# Side-chain replacements in a nanobody designed against an archease domain

The target is an archease domain-containing protein from the bacterial candidate phyla.

Target sequence: MKEAAGYDYFDVAADVGVKAWGPTLPEAFAQAGLGVFALMVEPASVDARESKEVSAQGESPETLLVNWLNECLYVHDIEGFVVSRIEFPVFEAQRLHSLLWGEDLDPARHRVGTVVKAATLHELRIGRADRGWEVRVILDI

Starting nanobody, numbered sequentially along the chain: QLQLVESGGGLVQAGGSMRLSCAASRNIINYEMGWHRQAPGKQRELVAKIWGRWTYYADSVKGRFTISRDNTKNTVYLQMNSLKVEDTAVYYCAADNFLEKREYWGQGTQVTVSS

In silico complex, binder last:
Amino acid sequence: MKEAAGYDYFDVAADVGVKAWGPTLPEAFAQAGLGVFALMVEPASVDARESKEVSAQGESPETLLVNWLNECLYVHDIEGFVVSRIEFPVFEAQRLHSLLWGEDLDPARHRVGTVVKAATLHELRIGRADRGWEVRVILDI
Amino acid sequence: QLQLVESGGGLVQAGGSMRLSCAASRNIINYEMGWHRQAPGKQRELVAKIWGRWTYYADSVKGRFTISRDNTKNTVYLQMNSLKVEDTAVYYCAADNFLEKREYWGQGTQVTVSS
Repeated sequence: MKEAAGYDYFDVAADVGVKAWGPTLPEAFAQAGLGVFALMVEPASVDARESKEVSAQGESPETLLVNWLNECLYVHDIEGFVVSRIEFPVFEAQRLHSLLWGEDLDPARHRVGTVVKAATLHELRIGRADRGWEVRVILDI
Repeated sequence: QLQLVESGGGLVQAGGSMRLSCAASRNIINYEMGWHRQAPGKQRELVAKIWGRWTYYADSVKGRFTISRDNTKNTVYLQMNSLKVEDTAVYYCAADNFLEKREYWGQGTQVTVSS
């Protein structure tokens, strides 16, 4: 049986897509974010020691997801933060506040992988399923 | 397969400078690239690595060595300044991405620092 929440990957030409799901829309979003970070840093190596707050707005669920993912990538890129857990203290139709739990990147301890440049709106999908929500987002790598 | 070929090694006097190059057979943008070295009778040690905009240096080389890369040329560099006899070693280029089955290594290039 498939887990109630999770993520998986699919190939799109030279890029990578994330498929994520959960019983609620915030859980599907969290899984999409974790899927993005799992491409960049081996997840088992990241301790949830501290948090960073990331807020986003969007006129649709699709723009909200992409804007939020890109804010997460910006925090990673500028502050060197890597993420292993995500919470949403506020999740509304057109805005959210998230807590990204993790730690500063430690090049001696963390194994790294693929650099993700951005999340894109290209063929982005968010939809209801029998037992919750599913999202698909293509990443520029 | 990713192939790595080092060049630029040789003999240099202490206090001098040298730049090593590592040419990759294909795009390296999605790899952690690094330089390691192995002196006679010693274990191979990490010298420097670069991933995205992030760099890391071993304490023994901080301030003297600089790692950089040119993704358009698929090439990684190690600029070595203020060289010491203790820097004498074979220097290896390496590439890693934890999602792949193996690390990739070059053949090495000898750096000899004379007093």

All structures and outcomes here are computed, so every statement about binding reflects a prediction and not a measurement.

## Step 1. W51Y/G52R/F98Y

With W51Y/G52R/F98Y, the nanobody is predicted to bind more tightly than the starting design. In CDR2, the original W51 lies against target M40, H76, L105, V112, G113 and V115 and hydrogen-bonds to the G113 backbone, whereas the smaller Y51 retains only the contact with V112. Its neighbour gains ground: G52 merely grazes target V115, but R52 rests against it and reaches a target helix, forming a hydrogen bond with H76 and a salt bridge with D77.

In CDR3, Y98 keeps the contacts of F98 with target V41, E42, P43, R111, V112 and G113, including the main-chain hydrogen bond to V112. It gives up packing against target L39 and gains a hydrogen bond to the backbone of A38. The new polar interactions may outweigh the lost tryptophan surface, although no single replacement can be credited. This variant becomes the parent, the design on which further replacements are made.

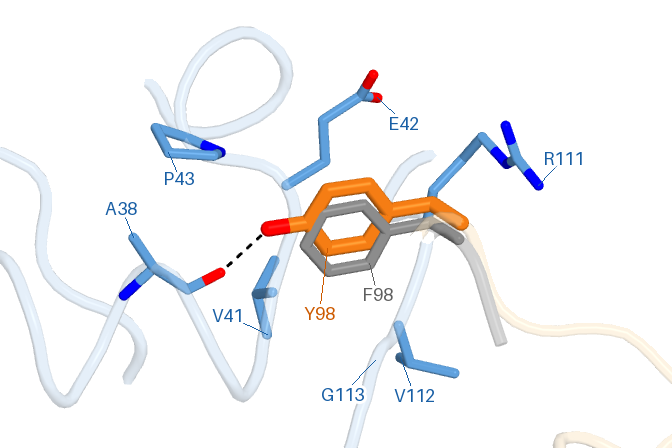
Binder F98Y, with the old side chain in gray, the new one in orange, and target A38, V41 to P43 and R111 to G113 in blue. These views use one predicted model apiece and draw its polar contacts as dashes; the text counts only contacts that most of the models share.

## Step 2. D96P/Y98I/L99I

The combination D96P/Y98I/L99I is predicted to be strongly deleterious. In the parent, binder D96 forms a salt bridge with target R111, binder Y98 spans the target segments around E42 and V112, and binder L99 brushes target L39 and T114. The variant cannot be placed reliably on the target, so its contacts are unknown. Proline removes the charge and constrains the loop, while isoleucine at 98 lacks the broad ring, and either could account for the loss. The parent is retained.

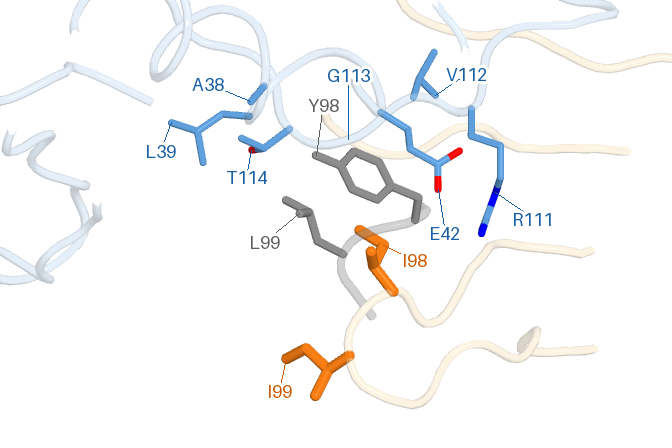
Binder Y98I and L99I, laid onto the parent's pose, near target A38, L39, E42 and R111 to T114.

## Step 3. W54S

W54S gives a nanobody that is predicted to bind more weakly, and it is not kept. Binder W54 lies against target G80 and L105, whereas serine makes only a glancing contact with L105. The adjacent binder R53 also loses its hydrogen bond to the backbone of target I78. A small polar side chain probably leaves this nonpolar patch uncovered, and may give the neighbouring arginine less support.

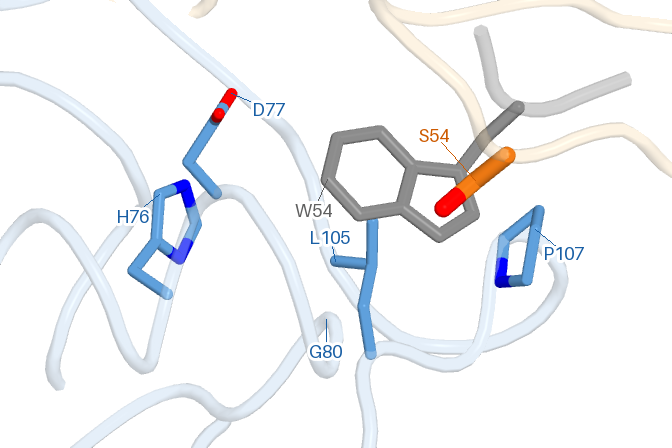
Binder W54S beside target H76, D77, G80, L105 and P107.

## Step 4. N30H/Y51G/L99I

After N30H/Y51G/L99I, the design is predicted to bind far more weakly. The parent's N30 rests on target T114 and hydrogen-bonds to the V115 backbone, its Y51 meets target V112, and its L99 makes only marginal contacts. No dependable model of the variant complex emerges. Histidine may not reproduce the hydrogen-bond geometry of asparagine, and glycine both removes a ring and loosens CDR2, but the effects cannot be separated. None of the replacements is carried forward.

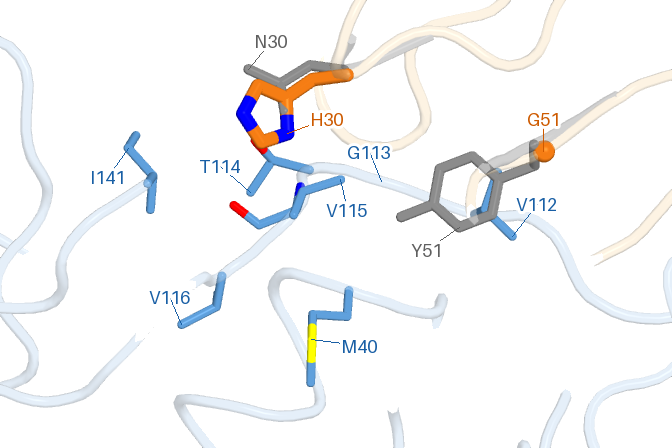
Binder N30H and Y51G, superimposed on the parent's pose, with target M40, V112 to V116 and I141.

## Step 5. Y51V/D96Q/Y98R

Y51V/D96Q/Y98R is predicted to be severely deleterious, leaving the parent in place. The variant has no well-defined binding mode, so only the parent's contacts can guide interpretation. Valine shortens the binder side chain that reaches target V112, and glutamine cannot form a salt bridge with target R111. Arginine at binder position 98 substitutes a flexible, charged group for a well-packed ring. Together, the last two replacements make CDR3 more positive beside target R111, which may add repulsion to the loss of packing.

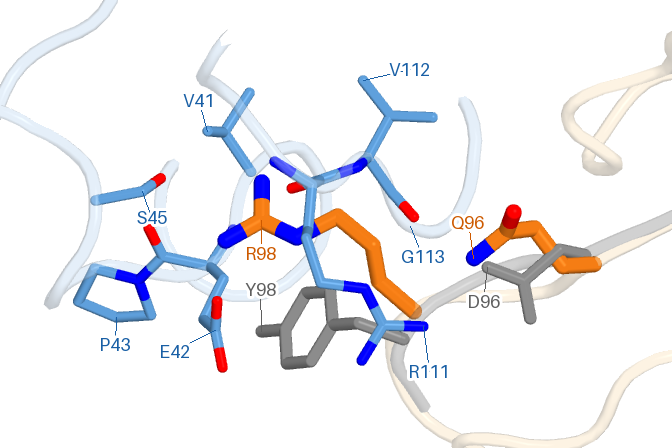
Binder Y98R and D96Q, overlaid on the parent's pose, with target V41 to P43, S45 and R111 to G113.

## Step 6. E32L

The CDR1 replacement E32L is predicted to be beneficial. Binder E32 sits against target V112, while L32 only skims target P107, H110 and V112. Elsewhere, binder N97 gains a hydrogen bond to the backbone of target G113, and binder R52 loses its hydrogen bond to target H76.

Direct packing by the leucine does not explain the gain. One possibility is that glutamate is costly to strip of water beside a valine, with no salt bridge to the target in return, and that a neutral residue lets CDR3 settle against the target loop. The E32L variant becomes the parent.

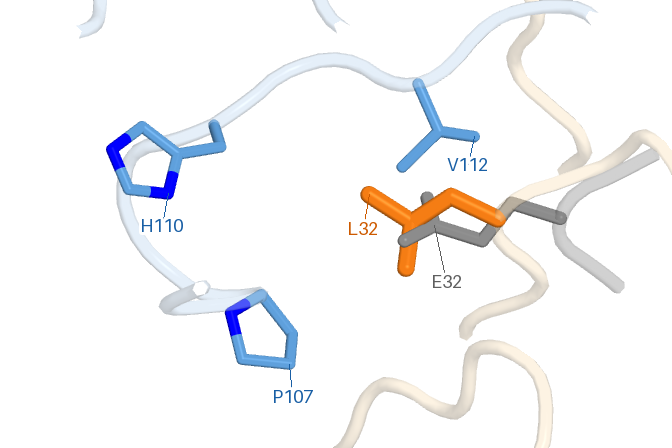
Binder E32L facing target P107, H110 and V112.

## Step 7. Y51F

With Y51F, the nanobody is predicted to bind more weakly than its new parent. Binder Y51 now contacts target L105 and V112, whereas F51 contacts V112 and V115, and binder Y56 picks up a contact with target P107. The replacement removes only a hydroxyl group, which makes no hydrogen bond to the target in the parent. It may help orient the ring or interact with water, but the contacts do not settle the cause. Tyrosine stays.

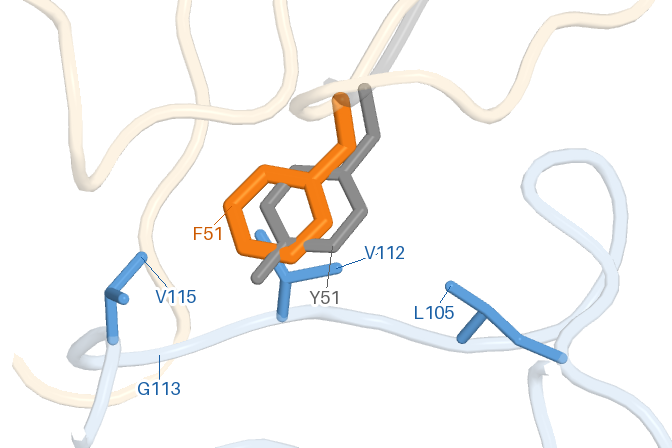
Binder Y51F among target L105, V112, G113 and V115.

## Step 8. Y51L/R53N/D96Q

A strongly deleterious effect is predicted for Y51L/R53N/D96Q, and the variant is set aside. In the parent, binder Y51 covers target L105 and V112, binder R53 hydrogen-bonds to the backbone of target D77 and I78, and binder D96 pairs with target R111. The variant's placement is too uncertain to assign contacts. Leucine lacks the flat ring, asparagine may be too short to reach the helix, and glutamine removes the charge. D96Q also appears in step 5, but it has companions in both cases, so its own cost is unresolved.

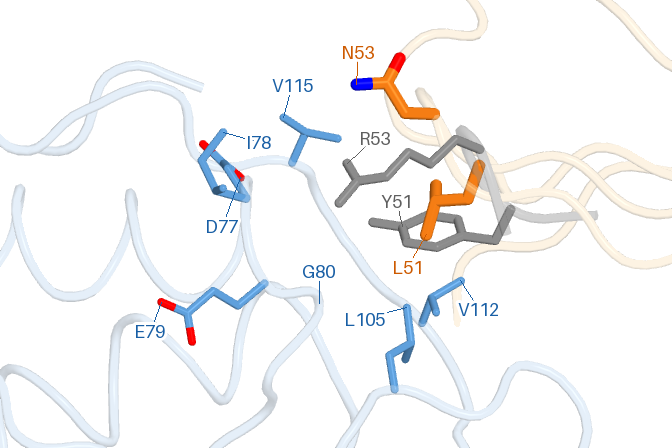
Binder Y51L and R53N with target D77 to G80, L105, V112 and V115.

## Step 9. W54L

W54L is predicted to be neutral. Binder W54 contacts target G80 and L105; leucine keeps L105 and exchanges G80 for P107. Set beside the serine of step 3, this suggests that position 54 needs enough hydrophobic bulk to cover target L105 but does not need an aromatic ring. With no clear gain, the parent keeps W54.

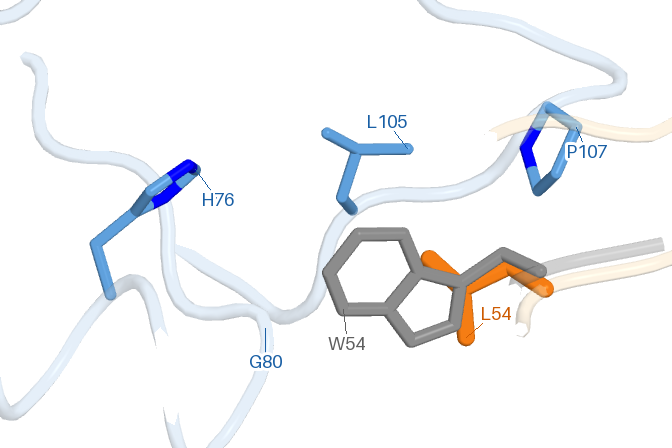
Binder W54L next to target H76, G80, L105 and P107.

## Step 10. Y98V

The Y98V variant is predicted to bind much more weakly and is discarded. Binder Y98 fits between target V41 to P43 and R111 to G113 and hydrogen-bonds to the backbones of A38 and V112. With valine, no reliable arrangement of the complex is found. A short, β-branched side chain probably cannot bridge these segments and may disturb the main-chain pairing with target V112. Because the replacement is made alone, the loss can be assigned to position 98.

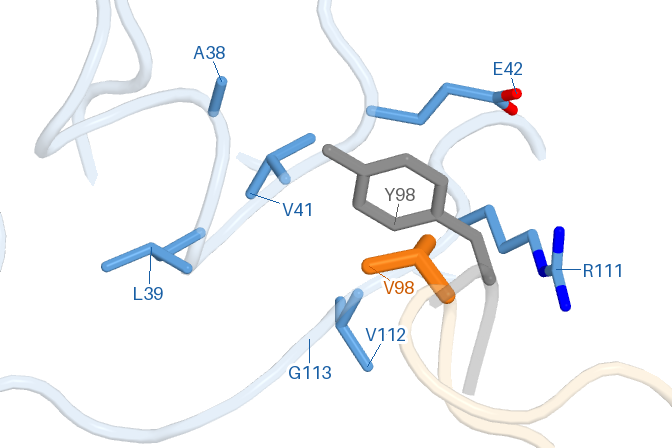
Binder Y98V with target A38, L39, V41, E42 and R111 to G113.

## Step 11. N97H

N97H is predicted to be highly deleterious. Binder N97 lies against target G113 and hydrogen-bonds to its backbone. Histidine keeps the packing but bonds instead to the backbone and side chain of target T114. Binder Y51 gains a hydrogen bond to the target G113 backbone and binder R52 regains its bond to target H76, while binder L99 loses its packing against G113.

These contacts do not readily explain so large a loss. The bulkier ring may shift CDR3 from its preferred seat, and additional hydrogen bonds in a model are evidently no guarantee of tighter predicted binding. N97 is retained.

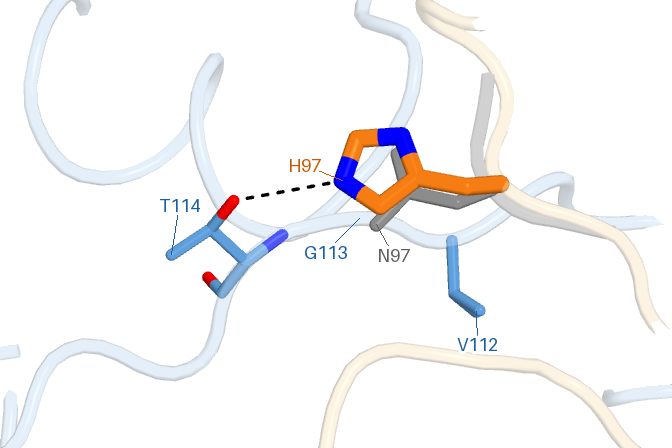
Binder N97H alongside target V112, G113 and T114.

## Step 12. R53K

Predicted binding is essentially unchanged by R53K. Like arginine, the binder's lysine hydrogen-bonds to the backbone of target D77 and I78. These residues lie near the end of a helix, where exposed carbonyl groups generally suit a long, positively charged donor, and either side chain appears able to serve. The parent continues with R53.

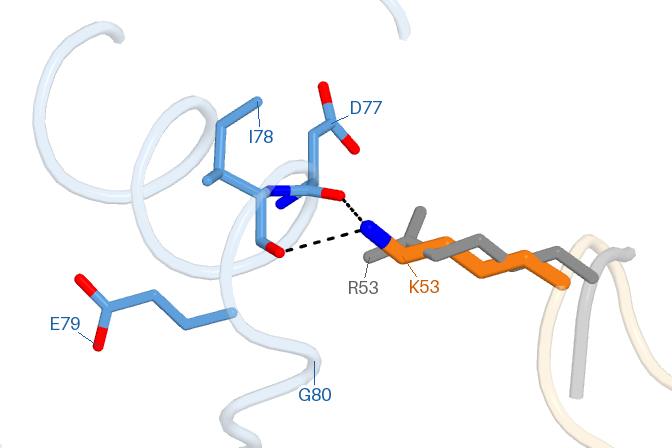
Binder R53K near target D77, I78, E79 and G80.

## Step 13. Y98I

Carrying Y98I alone, the nanobody is predicted to bind far more weakly. As with valine, the model offers no trustworthy placement to compare with the tyrosine's contacts around target A38, P43 and V112. Isoleucine is larger than valine and strongly hydrophobic, so nonpolar character seems insufficient here. Since the starting phenylalanine occupies much the same site as tyrosine, the reach and flat shape of a ring are the likelier requirement. This replacement could by itself account for the loss in step 2, and it is not adopted.

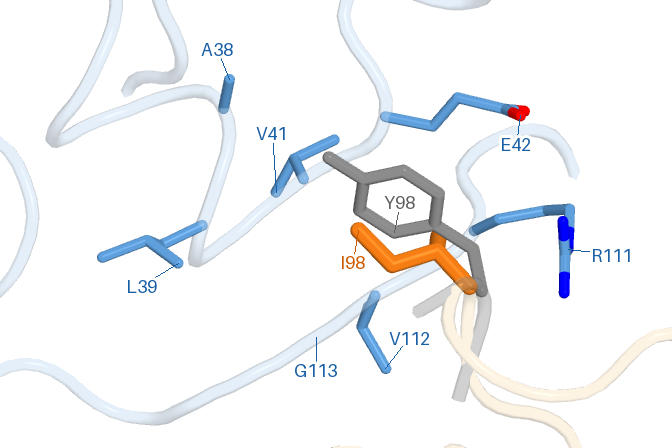
Binder Y98I amid target A38, L39, V41, E42 and R111 to G113.

## Step 14. K101G

The effect of K101G is predicted to be neutral. Neither lysine nor glycine at this CDR3 position makes a persistent contact with the target, although binder L32 sits more firmly against target V112 in the variant. The side chain appears dispensable for the modelled interface, despite lying only a few residues from binder Y98. The parent is unchanged.

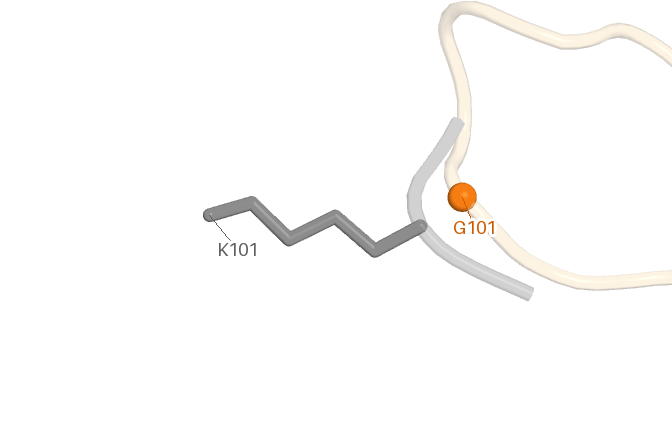
Binder K101G, with no target residue close enough to be drawn.

## Step 15. L32F/D96A/Y98V

L32F/D96A/Y98V is predicted to be strongly deleterious and is not carried forward. The variant's contacts cannot be assigned with confidence. Phenylalanine enlarges a binder residue that lightly touches target P107, H110 and V112, alanine removes the partner of target R111, and valine removes the ring at binder position 98. Y98V already causes a large loss on its own, so this step says little about L32F or D96A.

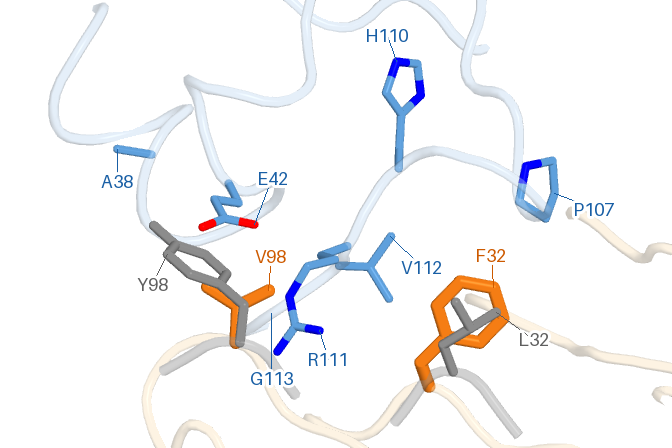
Binder Y98V and L32F with target A38, E42, P107 and H110 to G113.

## The final design and what the target favours

The best design is the parent established in step 6. It carries E32L/W51Y/G52R/F98Y, has a confidently modelled interface, and is predicted to bind much more tightly than the starting nanobody.

Final sequence: QLQLVESGGGLVQAGGSMRLSCAASRNIINYLMGWHRQAPGKQRELVAKIYRRWTYYADSVKGRFTISRDNTKNTVYLQMNSLKVEDTAVYYCAADNYLEKREYWGQGTQVTVSS

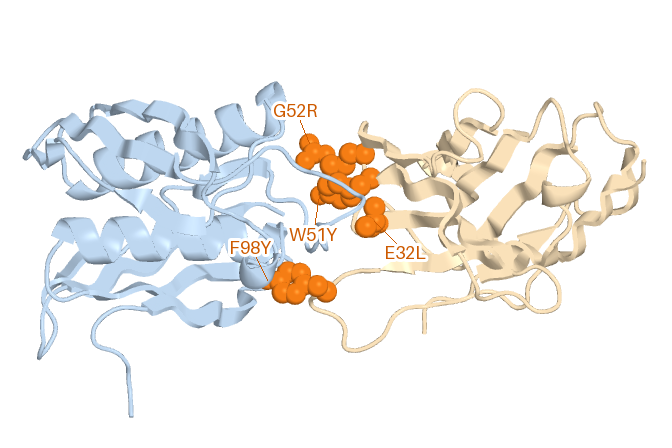
The whole final complex, with the target in pale blue, the binder in pale orange and the side chains that differ from the start as orange spheres.

The predictions favour a binder whose CDR3 fits closely against the target loop from R111 to V115. The clearest preferences are an aromatic residue at binder position 98, where tyrosine also reaches the backbone of target A38, and asparagine over histidine at 97, beside target G113. Binder D96, paired with target R111, and binder N30, bonded to the backbone of target V115, are reasonable to preserve, although neither is tested alone. At binder position 32, leucine is favoured over glutamate.

In CDR2, the predictions favour tyrosine over phenylalanine at 51, accept either arginine or lysine at 53, and prefer a sizeable hydrophobic residue, tryptophan or leucine, at 54 to cover target L105. Binder R52 supplies a salt bridge to target D77, though its predicted benefit is seen only in combination. Binder position 101 tolerates the loss of its side chain. The replacements the predictions most clearly disfavour are valine or isoleucine at 98 and histidine at 97, followed by serine at 54 and phenylalanine at 51.